Q: How does a nanobody grip a helical surface where greasy side chains lie among charged and polar ones? The target is a winged helix-turn-helix transcriptional regulator from Actinomycetes.

Target sequence: MHSDQQICRTSQDAIEFIGRRWVGVVLIAGYLGASRFSEYRRFSAGISDRVLAQRLRELEQHGLIERTVVPTMPVQISYAPTPRGRSLVQALQPLVDWWHELPTPLTDAPTTPRESADTAGTGPRRS

Starting nanobody: QVQLVESGGRLVQTGGSLRLSCAASGDTSSIYEMGWFRQAPGKEREFVAAINWPFYLAYYADSVAGRFTISRDNAKNTVALQMNSLKPEDTAIYYCAAGVGEPSIFDFAYWGQGTQVTVSS

A model of the two together, with the target as the first chain:
């Protein structure tokens, strides 16, 4: 008898999935109109063909991209986001907007090392 | 209608750097991406780089990946192409292009007049 426990879906699971290298970029590329493998590669500078193929398979397995095989000569394969995949991209837009609104780092002030000192440590105590 | 004006093309030496700029004017609210194409003498116009408005996602031709960087300045409706490690093969007229309306695969409707980049050995 195996245990049939509900797997808890947490914010950590969502963050870790979308934060995997190339996952967000590949999904957004499909949303923007990429369909052939070579078009996805264009959006994914620096990705190897093997890794891109793996990401597309993973997104297909999660129901976020649909692979369509057209039995022509030669065979044509296209990858397009599913409705759920498109919904995920739309859910990312506020995060992208938030990131774009971050201020440019100040260049006129001297900087101290990041952990420094002038933030005058009232850091919380931990037991 | 969208008008695009490129600037920054000039003669540089191999290994040098150059920054091109493209300013968009007119009905710019419908722009969803802007990019750069180039045409060398005797060759077909080829894609170089583009950047998308909603997601700030840049993409590049394989021949320039890692050497060129496209960026966007919302305050001026301007895109820039930073070109590093220039090679004689990068010599071309560089054209700015814009896509408008709904996202469509690599659909650029508006074009600038071009700016000449020459890379000497």
């Amino acid at each position: 008898m195996h245990s049939d426990q509900q797997i808890c879906r947490t914010s950590q699971d969502a963050i870790e999935f979308i934060g995997r290298r190339w996952v967000g970029v590949v999904l957004i590329a499909g949303y923007l109109g990429a369909s052939r493998f070579s078009e996805y590669r264009r959006f994914s500078a620096g990705i190897s063909d093997r890794v891109l193929a793996q990401r597309l398979r993973e997104l297909e397995q999660h129901g976020l991209i649909e692979r369509t095989v057209v039995p022509t000569m030669p065979v044509q394969i296209s990858y397009a986001p599913t409705p759920r995949g498109r919904s995920l991209v739309q859910a990312l837009q506020p995060l992208v907007d938030w990131w774009h609104e971050l201020p440019t780092p100040l260049t006129d002030a001297p900087t101290t090392p990041r952990e420094s000192a002038d933030t005058a440590g009232t850091g919380p105590r931990r037991s | 209608q969208v008008q695009l004006v490129e600037s920054g093309g000039r003669l540089v030496q191999t290994g040098g750097s150059l920054r091109l700029s493209c300013a968009a004017s007119g009905d710019t609210s419908s722009i969803y991406e802007m990019g750069w194409f180039r045409q060398a003498p005797g060759k077909e116009r080829e894609f170089v780089a583009a950047i998308n408005w909603p997601f700030y996602l840049a993409y590049y031709a394989d021949s320039v990946a890692g050497r060129f960087t496209i960026s966007r300045d919302n305050a001026k409706n301007t895109v820039a192409l930073q070109m590093n490690s220039l090679k004689p093969e990068d010599t071309a007229i560089y054209y700015c292009a814009a896509g408008v309306g709904e996202p469509s695969i690599f659909d650029f409707a508006y074009w600038g007049q071009g700016t000449q980049v020459t890379v000497s050995s």

A: It has to cover the hydrocarbon without burying polar groups that lack partners. At the start, the binder's CDR2 sets F55 against target I28, Y31, L32, V89 and Q93, with L57 on V25, I28 and F43, and Y59 on R42 and F43. From CDR3, I105 and F106 reach target E39 and its neighbors. Numbering is sequential along each chain, not an antibody scheme. Every structure and binding effect here is computed, not measured.

Q: What happens when the binder takes Y59N, S104N and F106Y together?

A: Predicted affinity is essentially unchanged, so the starting sequence remains the working design. The pose shifts, but N59 still meets target R42 and F43, and position 104 still only grazes L32. Y106 keeps target E39 while losing R42.

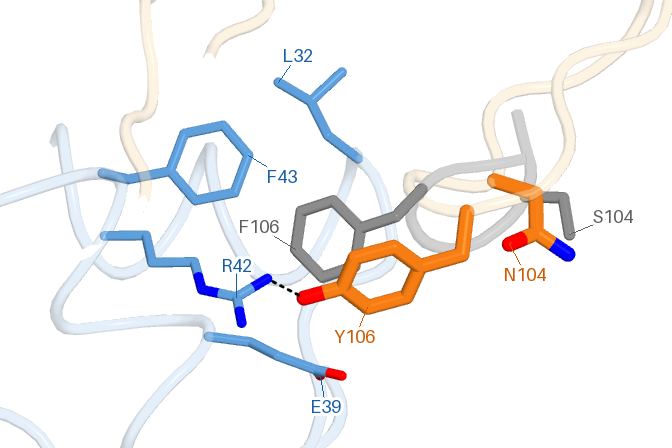
F106Y and S104N near target L32, E39, R42 and F43, with old side chains gray, new ones orange and target residues blue. Each close-up shows one of several predicted models, with close polar atoms joined by dashes; only those that persist from model to model count as bonds in the text.

Q: And E33S alone, in CDR1?

A: The modelled interaction gets stronger, and this becomes the working design. Neither glutamate nor serine touches the target steadily, so the effect is presumably indirect. As the pose shifts, the binder's neighboring Y32 settles on target L32, and I105 leaves target E39.

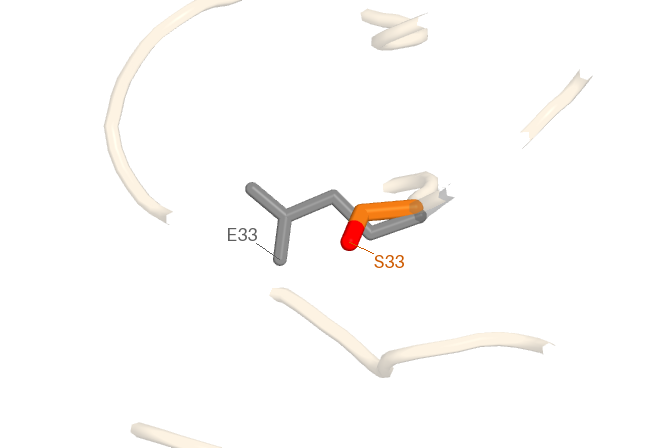
E33S, with no target residue close enough to be drawn.

Q: What about F55I with S104R?

A: Predicted binding is far weaker, and the pair is dropped. F55 had spread across target I28, Y31, L32, V89 and Q93, while S104 only brushed L32. The variant has no reliable pose. Isoleucine may be a poor substitute for a broad, flat ring, though the added arginine could also contribute.

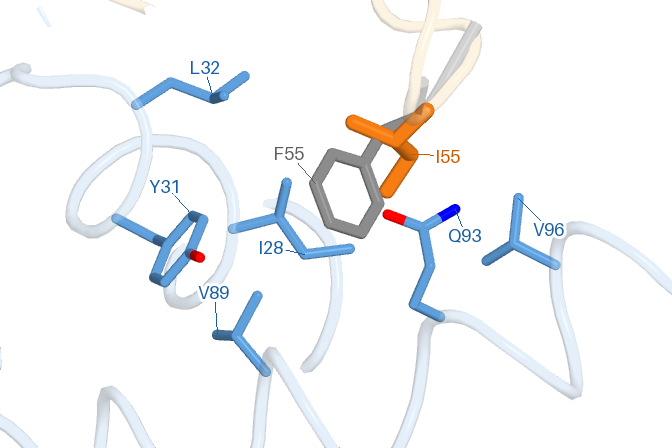
F55I laid onto the earlier pose, among target I28, Y31, L32, V89, Q93 and V96.

Q: How do Y32H, L57I and I105L fare together?

A: Predicted affinity falls, so the working design stays. H32 lacks the tyrosine's contact with target L32, I57 keeps I28 but loses F43, and L105 loses A34 while retaining its backbone hydrogen bond to L32. Binder Y56 and F106 find new contacts in the shifted pose, apparently without compensating. No single mutation can be blamed.

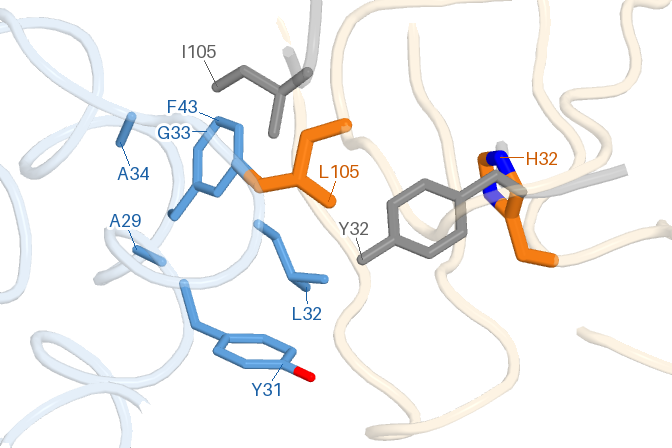
I105L and Y32H beside target Y31, L32, G33, A34 and F43.

Q: Suppose two prolines become arginines, P54R and P103R?

A: That is predicted to strengthen binding, and both are carried forward. P54 offered only a backbone hydrogen bond to target Q93. R54 keeps it and adds packing and hydrogen bonds with target Y31 and Q93, as a long chain with a polar tip can. R103 has no steady contact, making R54 the likelier contributor, but the pose shifts and neither is tested alone.

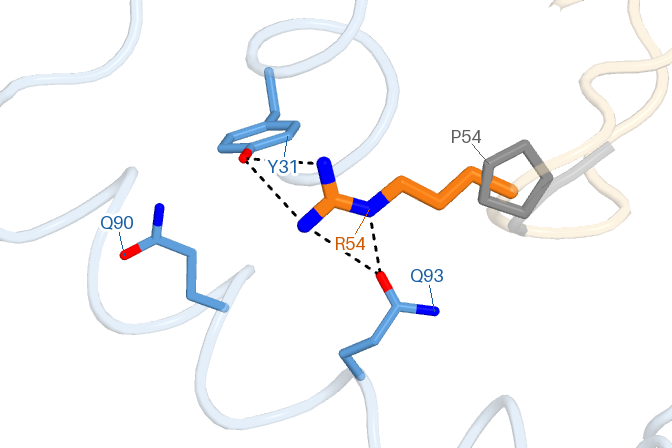
P54R near target Y31, Q90 and Q93.

Q: What does removing a hydroxyl with Y59F do?

A: The modelled interaction gets weaker, and Y59 stays. Both rings lie on target R42 and F43, so the contacts do not explain the loss, although the pose moves. A polar group may suit this spot beside an arginine, which would fit asparagine being tolerated in the first variant.

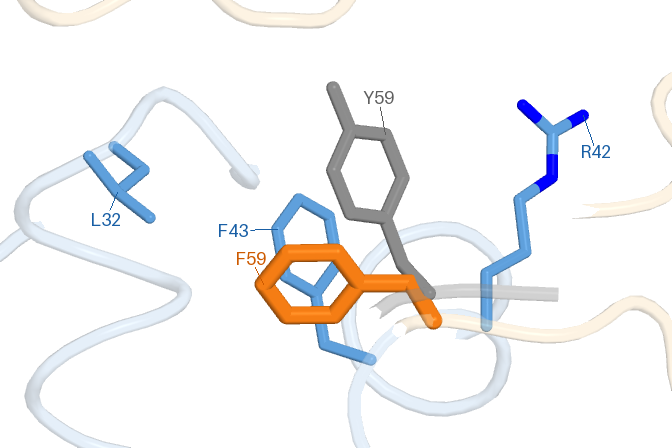
Y59F beside target L32, R42 and F43.

Q: How about N52G with Y56R?

A: Predicted binding is weaker, and neither is kept. Glycine gives up most of N52's contact with target L32, and R56 keeps H100 but loses the tyrosine's contact with V96. In the shifted pose, binder R54 gains a salt bridge to target D97 but loses Y31 and its backbone bond to Q93. The new charge pair seems not to repay those losses.

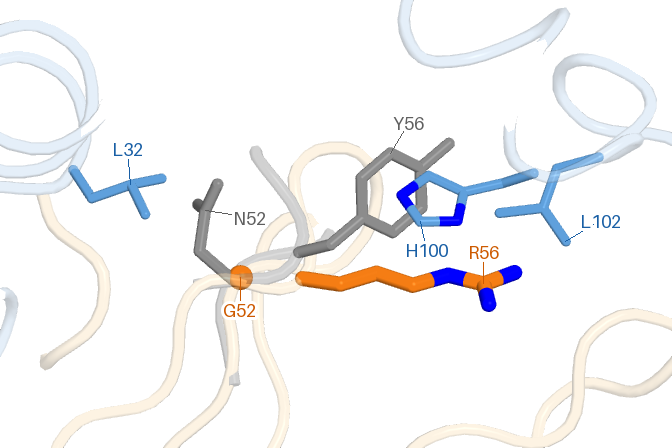
Y56R and N52G near target L32, H100 and L102, with the old binder laid onto the new pose.

Q: Do E102L and I105V, both in CDR3, make a difference?

A: Predicted affinity holds about level, and the working design is unchanged. Position 102 has no steady target contact with either residue, and V105 packs against target L32 and F43 as isoleucine did. The extra carbon appears dispensable.

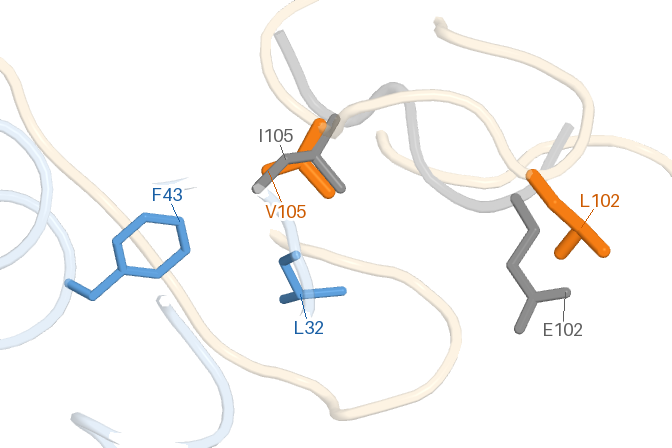
I105V and E102L with target L32 and F43, the old binder laid onto the new pose.

Q: What comes of R54W with F55T?

A: Predicted affinity falls steeply, and the pair is discarded. No dependable pose emerges. The mutations remove both the arginine that hydrogen-bonded to target Y31 and Q93 and the ring that covered I28, L32, V89 and V96. Threonine is probably too small and polar for that patch, though the bulky tryptophan may share responsibility.

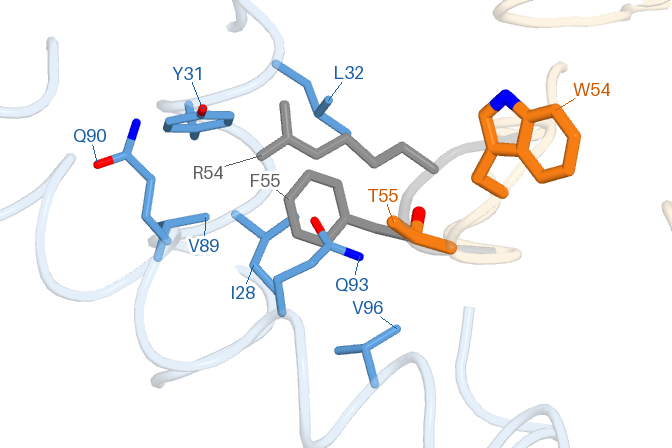
F55T and R54W laid onto the earlier pose, near target I28, Y31, L32, V89, Q93 and V96.

Q: And a pair of glutamates, F55E and Y59E?

A: The modelled interaction gets much weaker, so neither is adopted. Again the binder cannot be placed with confidence. E59 might in principle pair with target R42, but E55 would bring a charge to the largely hydrophobic surface the ring occupied, where shedding water is likely to be costly.

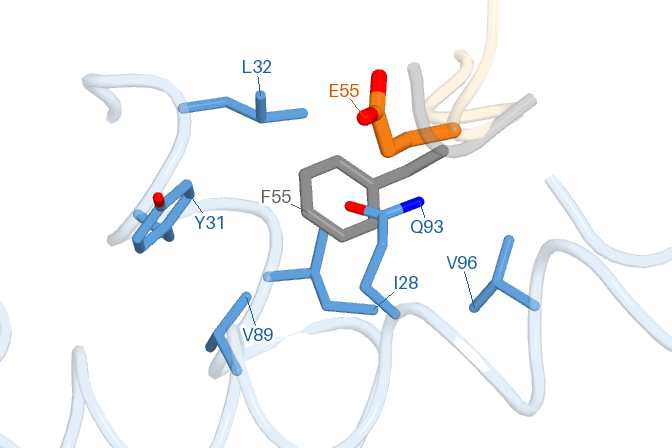
F55E laid onto the earlier pose, among target I28, Y31, L32, V89, Q93 and V96.

Q: What if CDR2 takes W53L, L57I and A58G?

A: Predicted affinity rises, and all three join the working design. The direct contacts hardly explain it: position 53 has no steady partner, position 58 still skims target R42 and F43, and I57 covers V25, I28 and F43 as leucine did. Elsewhere, binder I105 gains target G33 and F106 regains R42, while R54 loses its side-chain hydrogen bonds. L57I also appeared in a variant predicted to bind more weakly, so its effect may depend on its company.

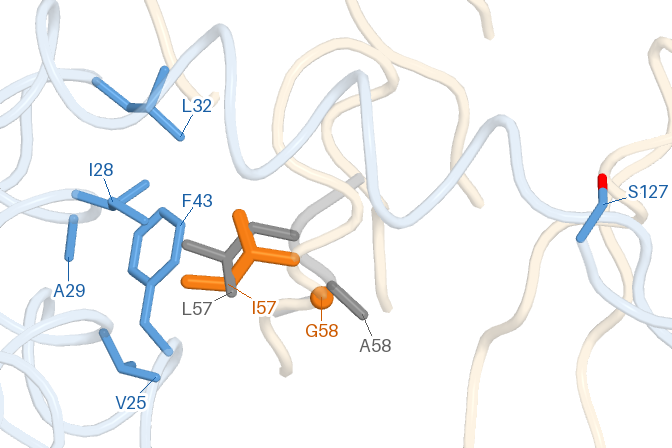
L57I and A58G near target V25, I28, L32 and F43.

Q: How does R54H with E102L compare?

A: The pair is predicted to weaken binding and is left behind. H54 preserves the backbone hydrogen bond to target Q93, but L102 loses the glutamate's faint contact with Y31 and L32, and binder F106 slips off R42. Since E102L was tolerated in an earlier combination, suspicion leans toward the histidine, without proof.

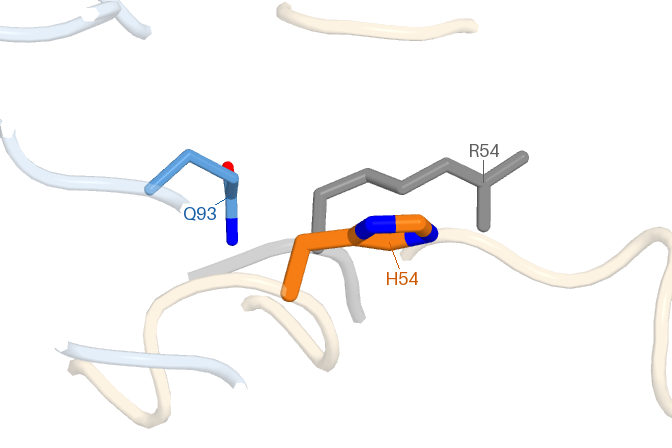
R54H beside target Q93.

Q: What about G58I, Y59L and I105V?

A: Predicted binding is weaker, so the working design stands. I58 stays peripheral, and L59 still meets target R42 and F43. V105 keeps F43 but trades packing on L32 and G33 for a backbone bond to L32. Valine was tolerated before, so the cost may lie in CDR2, where leucine, like phenylalanine, leaves position 59 without a polar group.

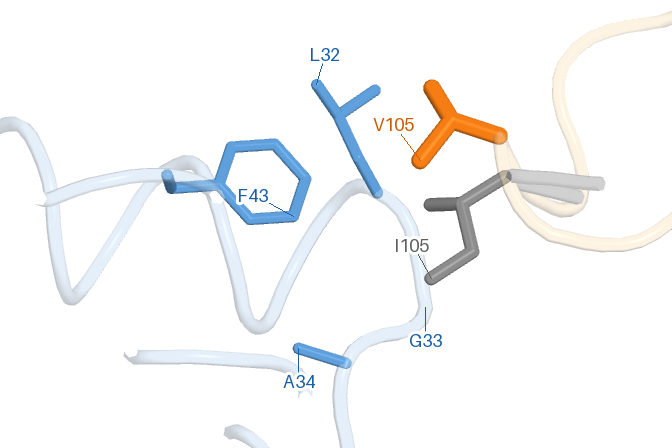
I105V near target L32, G33, A34 and F43.

Q: And G99V together with I105A?

A: The modelled interaction gets stronger, and both mutations are kept. V99 makes no steady target contact. A105 gives up target G33 and F43 but still packs on L32 and gains a backbone hydrogen bond to it. Binder F106 moves from target R42 to G33 and E39, while framework F47 takes up R42. A smaller side chain may let the loop reseat, or valine may stiffen it; this variant cannot separate the two.

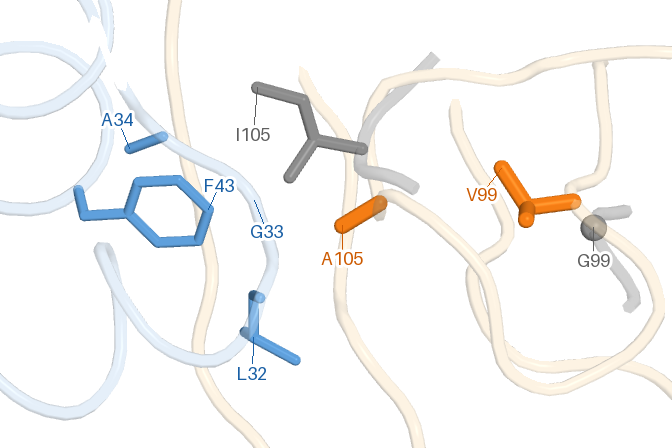
I105A and G99V with target L32, G33, A34 and F43.

Q: What follows from Y32T with F55D?

A: Predicted binding is far weaker, and both are rejected. The binder loses the tyrosine that rested on target L32 and the ring that spanned I28, Y31, L32, V89 and Q93, and no credible pose remains. A short, charged aspartate seems ill suited to that greasy patch.

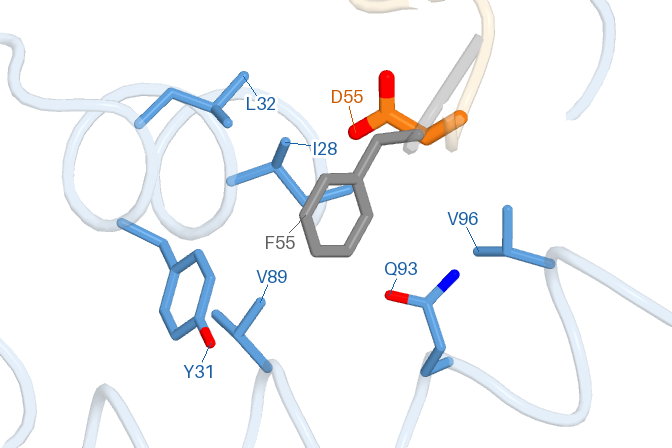
F55D laid onto the earlier pose, among target I28, Y31, L32, V89, Q93 and V96.

Q: What does Y32D do by itself?

A: Predicted affinity barely moves, and the working design keeps Y32. The pose shifts and D32 makes no steady contact, so the tyrosine's packing on target L32 looks expendable. That points toward F55D as the main trouble in the previous variant.

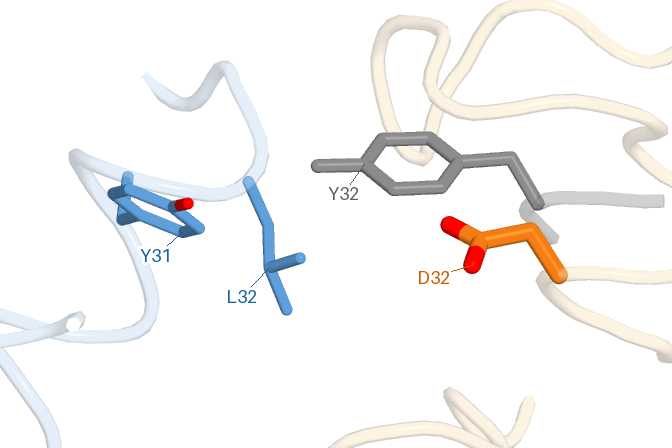
Y32D near target Y31 and L32.

Q: How does the binder respond to I57T with S104K?

A: Predicted affinity falls sharply, so neither is retained. T57 holds target F43 but loses V25 and I28, and K104, like serine, only brushes L32 and G33. Binder F106 also leaves G33 as the pose shifts. Lost hydrophobic cover is a plausible cause, though the lysine is not cleared.

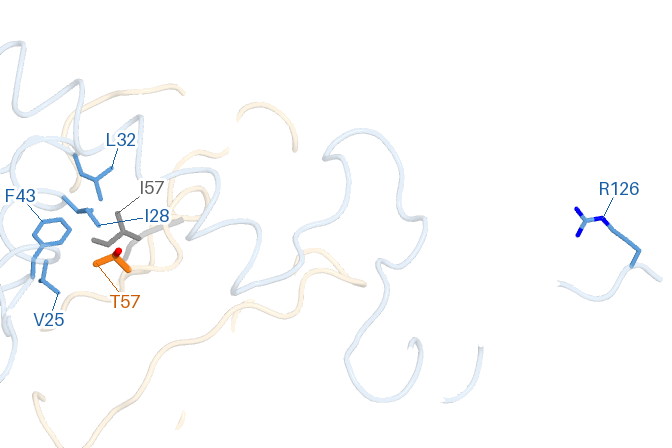
I57T among target V25, I28, L32, F43 and R126.

Q: And Y32D paired with A109S?

A: Predicted binding is about the same, and the working design stays. D32 again gives up target L32, while position 109 has no steady contact as alanine or serine.

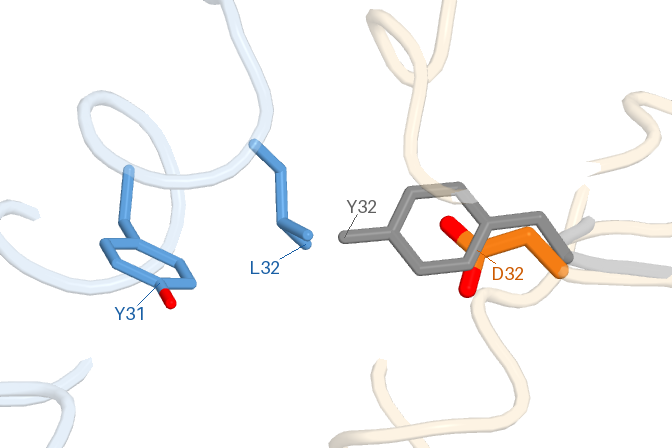
Y32D beside target Y31 and L32, in the variant that also carries A109S.

Q: Which design comes out best overall?

A: The one carrying E33S, W53L, P54R, L57I, A58G, G99V, P103R and I105A. Its predicted binding is far stronger than the start's, with a confidently modelled interface. Its framework also takes part: binder F47 packs on target R42, Y60 forms a backbone hydrogen bond with R42, and D62 makes a salt bridge with R41.

Final sequence: QVQLVESGGRLVQTGGSLRLSCAASGDTSSIYSMGWFRQAPGKEREFVAAINLRFYIGYYADSVAGRFTISRDNAKNTVALQMNSLKPEDTAIYYCAAVVGERSAFDFAYWGQGTQVTVSS

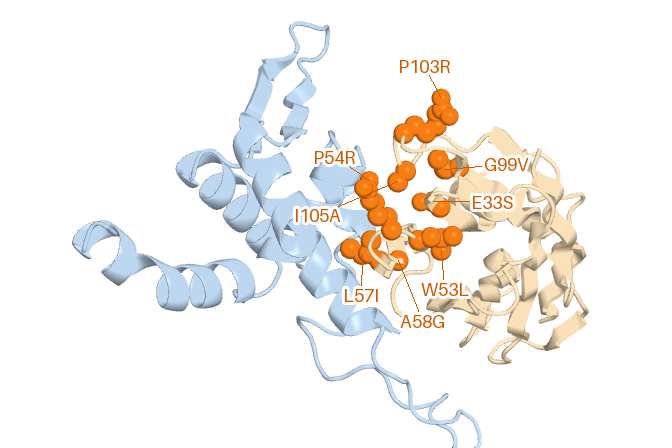
The final complex, with the target pale blue, the binder pale orange and side chains that differ from the start as orange spheres.

Q: What does this target want from a binder?

A: The predictions favor a hydrophobic core in CDR2: phenylalanine at binder position 55 on target I28, Y31, L32 and V89, and isoleucine or leucine at 57 on V25, I28 and F43. Around it they favor R54 by target Q93, N52 on L32, Y56 on V96 and H100, and tyrosine rather than phenylalanine at 59, against R42 and F43. In CDR3, alanine suffices at 105, with its backbone bonded to target L32, while F106 covers G33, A34, E39 and F43. The binder's Y32 is more negotiable.

The predictions argue most against replacing F55, since every variant that does so loses a reliable pose, although each carries another mutation too. Threonine at 57 and a positive charge at 104 also deserve caution, as they appear only in combinations with much weaker predicted binding.